Designing a nanobody against a PDZ domain-containing protein

The target was a PDZ domain-containing protein from an Acidobacteriota bacterium.

Target sequence: MLTTGYVRHLWLGVGSTVNLADFPDLANALRLGTDRGLMIIETYQNSPASRAGLRGATDVVRVGRRRLPVGGDVILEFQGKAINSAQELASEIDHYKAGDKVTVTVLRGNRKIDIPVTLEEAPRQ

Starting nanobody, numbered sequentially along the chain: QVQLVESVGGLVQPGDSLRLSCAASGPGLIPLDHAWFRQVPGKEREFVSHIILNIKADYADSVEGRFTISRDSAKRTVYLQMNTLAPEDTAAYYCAAAQFLDDDDFYESEFDSWGQGTLVTVSS

Co-folded model of the target and the binder:
């Protein structure tokens, strides 16, 4: 682990996600109310996402021969802006500072929910 | 790479129980797939158990009903509860992890992170 030369970045603490646009039949098979967004697989421990109560996967389904974690919150918006990729989310977060309170809009089940999150600097590790 | 550290194993009597833990450390995401393998000296490493997230577990026939794998996401730790231990369970136990497995075949080549191994001895 090296800390020299790195620019400190803010983070939400959302780890791997399933981009629903990459799996066009998945939203219908799961009866989701969206065909886009980032479905959370897992959040990092001791992160803004976990403290705010964002939820990761609750089930594993088979898609063809693959197993795919599903059932997490689907990130739809960040500060009212539509989010269509993990890179887009990271880019939007970079406009803020540690301690800023932001709103992450998710689909949880069939309900659209605004979740307040306090941003932090990403931990060095 | 995620680093995996197993708990210290032990010397136990037949019929005893022992709980192993495997803690993940390092930067980045905790792996989604975790497994335990074991190796008796002179034999190939064999699959023991697998878990994905804290949702679904799989077991080798030889340990099913006696061993239980579980995961504590908050502690970044996977456990193997070994009950009703017998001399044939004596082995070095290794934890392993991967971000995703493509299928249900738990070959050791499917895992990209490994612990150092810990010895469990069940006296004969």
């Amino acid at each position: 682990m090296l800390t020299t030369g790195y620019v400190r970045h803010l983070w939400l603490g959302v780890g791997s996600t399933v981009n629903l646009a990459d799996f066009p039949d998945l939203a219908n098979a799961l009866r989701l109310g969206t065909d886009r967004g980032l479905m959370i697989i897992e959040t990092y421990q001791n992160s803004p996402a976990s403290r705010a109560g964002l939820r990761g996967a609750t089930d594993v389904v088979r898609v063809g021969r693959r197993r795919l974690p599903v059932g997490g919150d689907v990130i739809l918006e960040f500060q009212g802006k539509a989010i269509n990729s993990a890179q887009e989310l990271a880019s939007e977060i970079d406009h803020y500072k540690a301690g800023d309170k932001v709103t992450v809009t998710v689909l949880r089940g069939n309900r659209k929910i605004d979740i307040p999150v306090t941003l932090e600097e990403a931990p060095r590790q | 790479q995620v680093q995996l550290v197993e708990s210290v194993g032990g010397l136990v009597q037949p019929g005893d129980s022992l709980r192993l833990s495997c803690a993940a450390s390092g930067p980045g995401l905790i792996p989604l797939d975790h497994a335990w393998f074991r190796q008796v000296p002179g034999k190939e490493r064999e699959f023991v158990s697998h878990i994905i997230l804290n949702i679904k577990a799989d077991y080798a026939d030889s340990v099913e009903g006696r061993f239980t794998i579980s995961r504590d996401s908050a502690k970044r730790t996977v456990y193997l509860q070994m009950n009703t231990l017998a001399p044939e369970d004596t082995a070095a136990y290794y934890c392993a992890a991967a971000q995703f497995l493509d299928d249900d075949d738990f070959y050791e080549s499917e895992f990209d992170s490994w612990g150092q191994g810990t010895l469990v001895t069940v006296s004969s």

Every structure and binding outcome described here was computed, and none was measured.

The first mutant changed I to Y at position 55 in CDR2 and D to W at position 102 in CDR3. I55 had packed against the target's A57, D59 and V60, while D102 had grazed its R65, R66 and R67. Predicted binding was reduced, so the starting design remained the incumbent, our best so far. No reliable pose emerged, and either bulky ring could have been responsible.

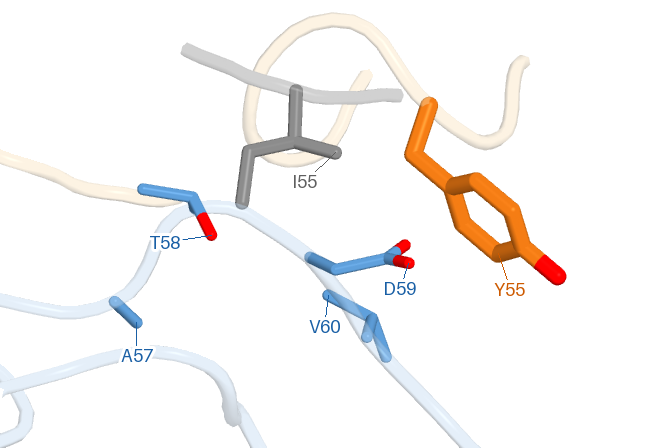
I to Y at position 55 near target A57, T58, D59 and V60, with the old side chain gray, the new one orange and target residues blue. Here and below, any dashes link polar atoms that lie close in one sampled model; the text follows the consensus of the predictions, so the two can differ.

In CDR1 came G to S at position 26 and I to H at position 30, where the old residues had brushed the target's Q125 and E42, respectively. The pair was predicted to be neutral and was dropped. The pose was too uncertain to interpret.

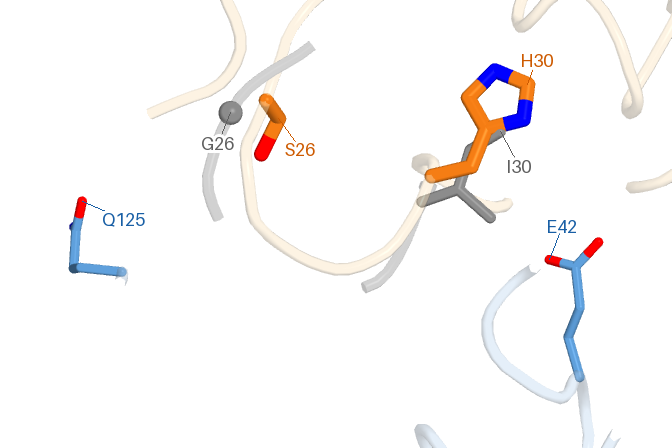
I to H at position 30 and G to S at position 26, with target E42 and Q125.

The same light contact with target E42 was tested by I to V at position 30. Predicted binding was unchanged, and the incumbent stayed. Valine only skimmed the target's E42, T43 and Q45, suggesting a peripheral position.

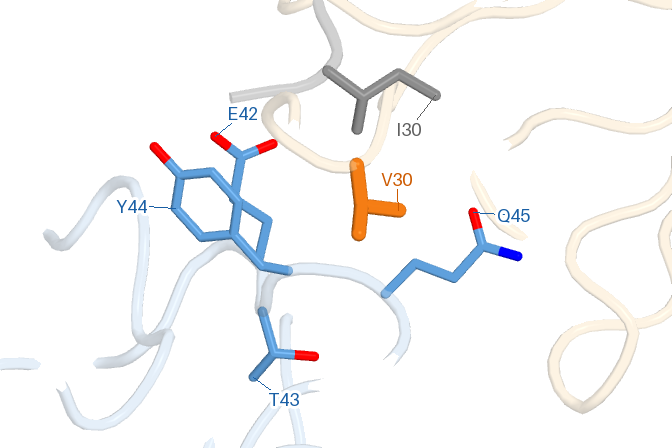
I to V at position 30, with target E42, T43, Y44 and Q45.

The next mutant combined G to A at position 28 in CDR1 with D to Y at position 104 in CDR3. G28 had lacked a stable contact, whereas D104 had formed salt bridges with target R62 and R67. It performed like the incumbent in silico and was set aside. Alanine grazed target Y44, and tyrosine lay against both arginines, perhaps replacing charge pairing with packing.

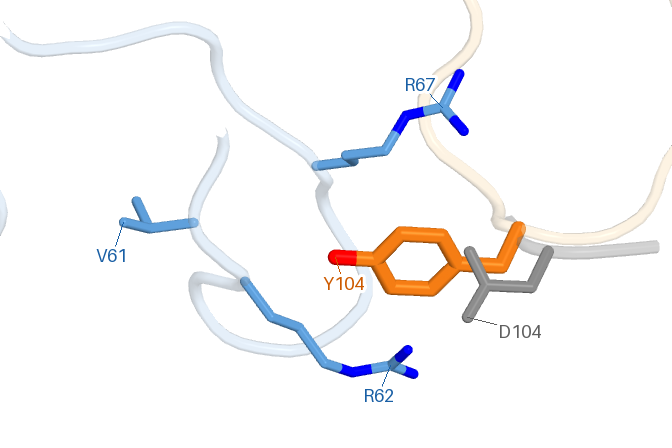
D to Y at position 104, with target V61, R62 and R67.

Then came G to A at position 26, L to R at position 29 in CDR1 and F to Q at position 100 in CDR3. On the target, G26 had brushed Q125, L29 had rested on G15, S16 and Y44, and F100 on P69. Predicted binding was about the same, so none was kept. A26 lost contact and R29 merely grazed target S16, but Q100 hydrogen-bonded to the backbone of target R67, possibly offsetting the lost packing.

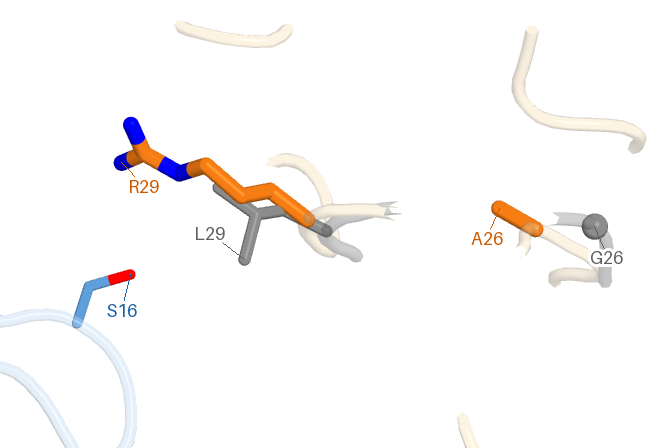
L to R at position 29 and G to A at position 26 near target S16, with the old binder laid onto the new pose.

Back in CDR2, I to F at position 55 replaced the side chain lying on target A57, D59 and V60. This was predicted to be neutral, and isoleucine stayed. Phenylalanine covered target A57, T58 and V60, while the binder's D33 lost its salt bridge to target R67. A ring apparently fitted here without net benefit.

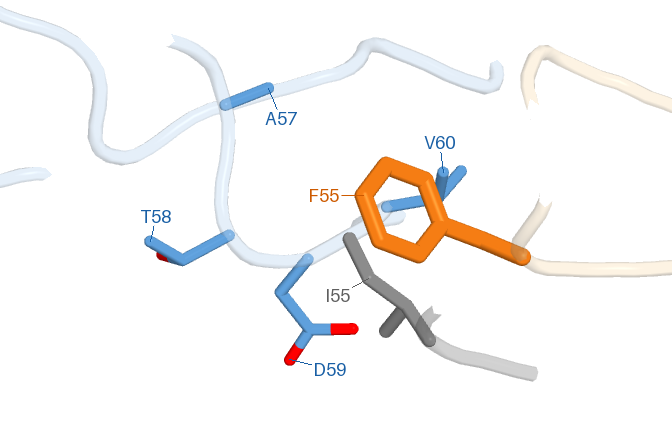
I to F at position 55, with target A57, T58, D59 and V60.

Another mutant paired L to P at position 29 with I to L at position 55, altering the packing on target G15, S16 and Y44 and on target A57, D59 and V60. It was a better predicted binder and became the incumbent. P29 kept the contact with Y44, and L55 added target T58. Proline may have stiffened CDR1 and leucine may have fitted its patch more fully, but this mutant could not separate the two.

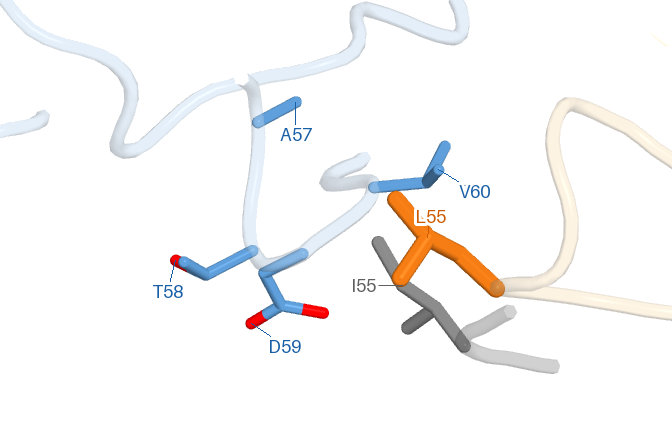
I to L at position 55, with target A57, T58, D59 and V60.

Next, P to L at position 29 removed the proline resting on target Y44 while retaining L55. The mutant underperformed in silico and was discarded. It gave no dependable pose, but the comparison indicated that proline mattered alongside L55, plausibly by restraining the loop.

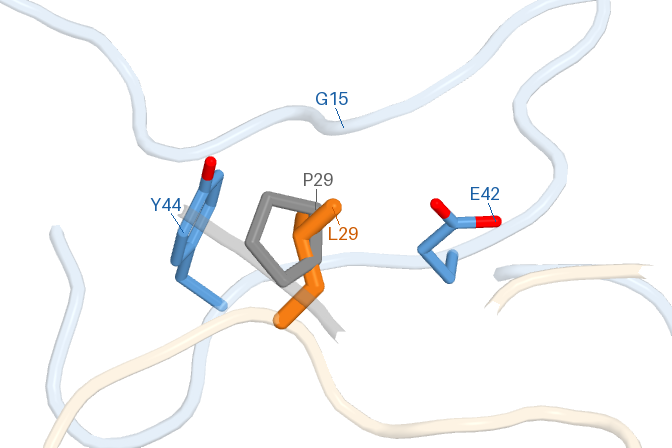
P to L at position 29, with target G15, E42 and Y44.

The following mutant carried H to W at position 50 and I to F at position 52 in CDR2, plus D to E at position 105 in CDR3. H50 had lightly touched target R67, I52 had sat against V60, and D105 had formed a salt bridge with R65. Predicted binding was reduced, and the incumbent stood. With no trustworthy pose, crowding by the larger rings was only a guess.

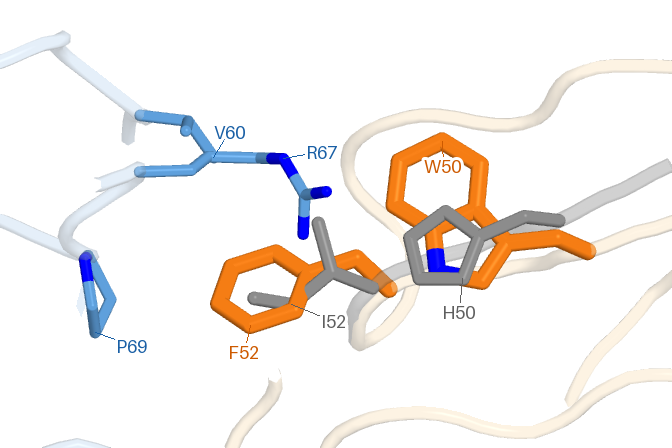
I to F at position 52 and H to W at position 50, with target V60, R67 and P69.

On its own, H to K at position 50 replaced the histidine at the edge of target R67. It was predicted to be strongly deleterious and was rejected. The complex could not be placed reliably, though a positive charge beside arginine could well have been repulsive.

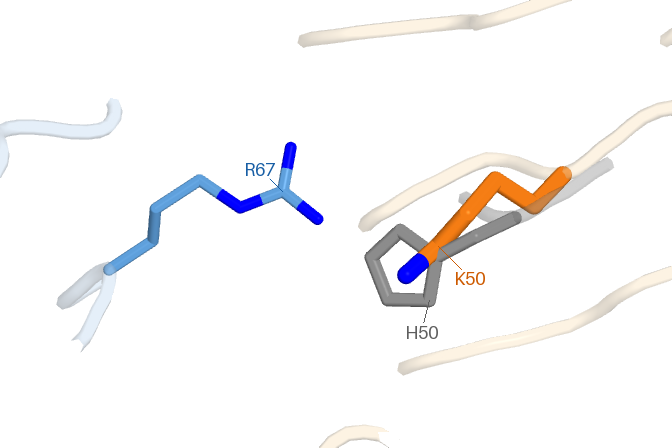
H to K at position 50, with target R67.

Then L to T at position 32 in CDR1 arrived with F to M at position 100 and L to K at position 101 in CDR3. In the incumbent, L32 had packed against target I41 and F100 against L68, while L101 had grazed R67. This mutant outperformed the incumbent in silico and replaced it. M100 settled on target V18 and I41, T32 barely reached I41, and K101 had no steady partner. Elsewhere, binder G28 gained a backbone hydrogen bond to target Y44, and target R67 gained packing from binder I52 and a salt bridge from binder D58. Flexible methionine may have let the loops reseat, although no single substitution could be credited.

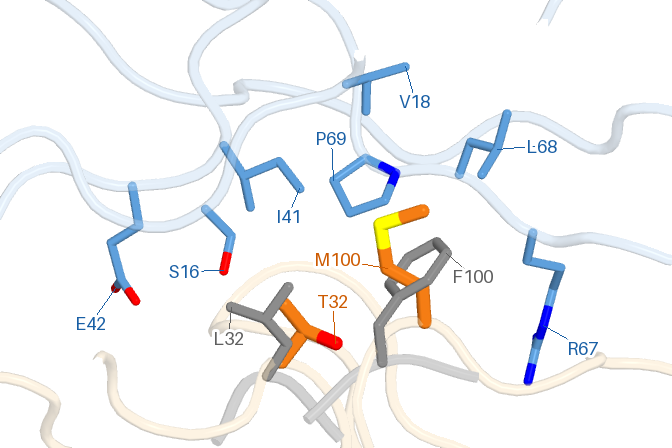
F to M at position 100 and L to T at position 32, with target residues including V18, I41 and L68.

Farther along CDR3, D to S at position 103 changed a residue that had only brushed target R65. Predicted binding was improved, and serine was carried forward. It touched target R65 and R66 lightly, so the contacts did not explain the gain.

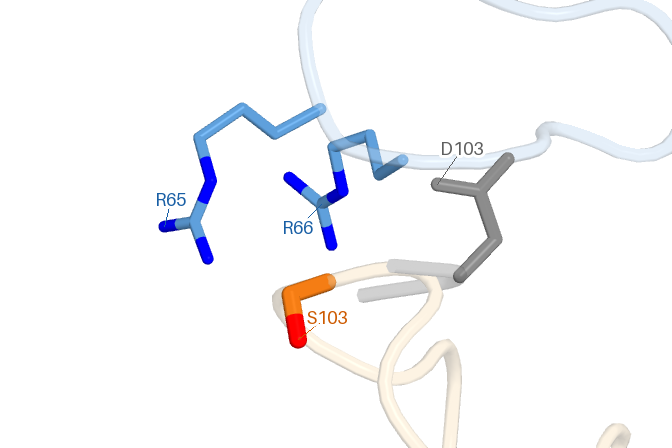
D to S at position 103 near target R65 and R66, with the old binder laid onto the new pose.

In CDR1 came D to Y at position 33, where aspartate by then had no steady target contact. The substitution was predicted to be beneficial and joined the incumbent. Y33 hydrogen-bonded to the backbone of target R67, and binder P29, T32 and M100 gained packing on target S16, P69 and L68, respectively. A close approach of like charges between binder K56 and target R67 disappeared, as did M100's contact with target I41 and D105's salt bridge with target R65. Tyrosine's longer reach probably helped anchor a better fit.

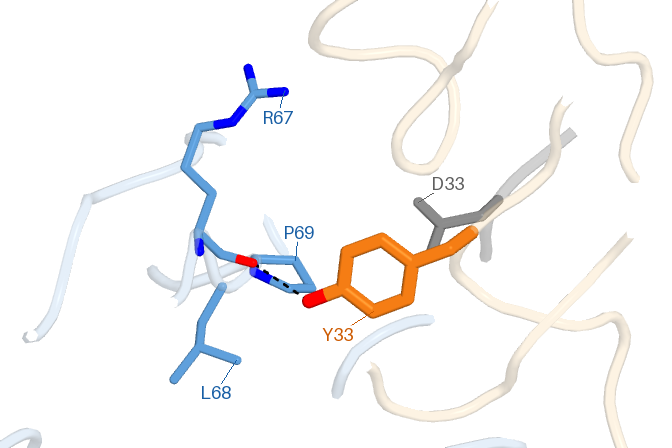
D to Y at position 33, with target R67, L68 and P69.

The next mutant combined G to A at position 28, H to Y at position 50 and S to T at position 103. G28 had made its backbone hydrogen bond to target Y44, H50 had grazed R67, and S103 had come to pack against R65. It was a far poorer predicted binder and was dropped. Y50 hydrogen-bonded to target R67 and D105 regained its salt bridge, but A28 and T103 made only faint contacts. Binder K101 lost a backbone hydrogen bond to target R66, and D104 its salt bridge to R67. The added bulk may have displaced the loops, with the blame unresolved.

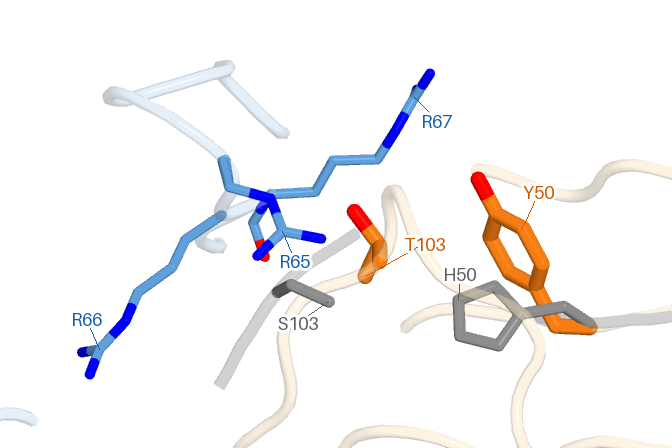
S to T at position 103 and H to Y at position 50 near target R65, R66 and R67, with the old binder laid onto the new pose.

Separately, S to N at position 103 replaced the serine lying against target R65. Predicted binding was unchanged, and serine stayed. Asparagine only grazed R65, but target R66 gained a salt bridge from binder D102 and packing from D104, perhaps in compensation.

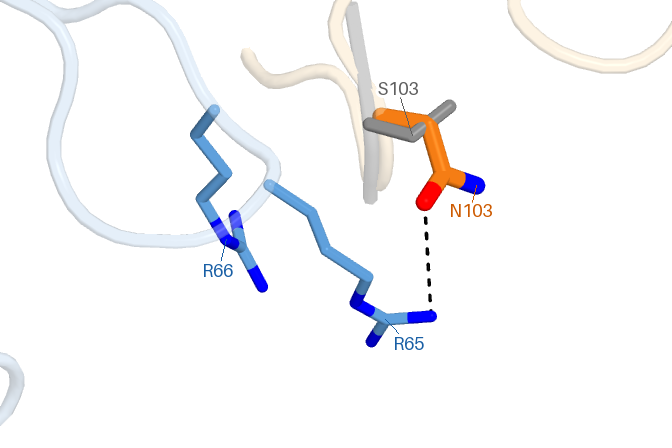
S to N at position 103, with target R65 and R66.

The best design overall therefore carried P29, T32, Y33, L55, M100, K101 and S103. It was a far better predicted binder than the start, with a confidently modelled interface.

Final sequence: QVQLVESVGGLVQPGDSLRLSCAASGPGPIPTYHAWFRQVPGKEREFVSHIILNLKADYADSVEGRFTISRDSAKRTVYLQMNTLAPEDTAAYYCAAAQMKDSDDFYESEFDSWGQGTLVTVSS

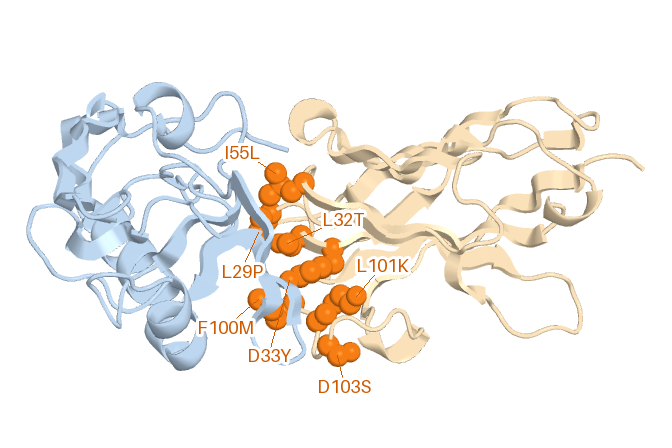
The final complex, with the target pale blue, the binder pale orange and side chains that differ from the start as orange spheres.

So what did this target want? The predictions favored aliphatic packing from CDR2, with L55 on the target's A57 to V60 stretch, I52 on V60, R67 and P69, and L53 on I41, E42 and P69. In CDR1 they favored proline at 29 against target Y44, next to the backbone hydrogen bond from G28, and tyrosine at 33 reaching the backbone of target R67. T32, M100 and K101 were supported only as a group.

Around the target's arginines, the favored design used CDR3 backbone hydrogen bonds to R65 and R66, with salt bridges from binder D58 to R67 and from D104 to R62 and R67. Framework R71 paired with target E42. Acid was not preferred everywhere, since position 103 did better with neutral serine or asparagine. The predictions argued against lysine at 50 and against restoring leucine at 29. Larger rings at 50 and 52 were suspect, though tested only in combinations, and rings at 55 brought no predicted gain.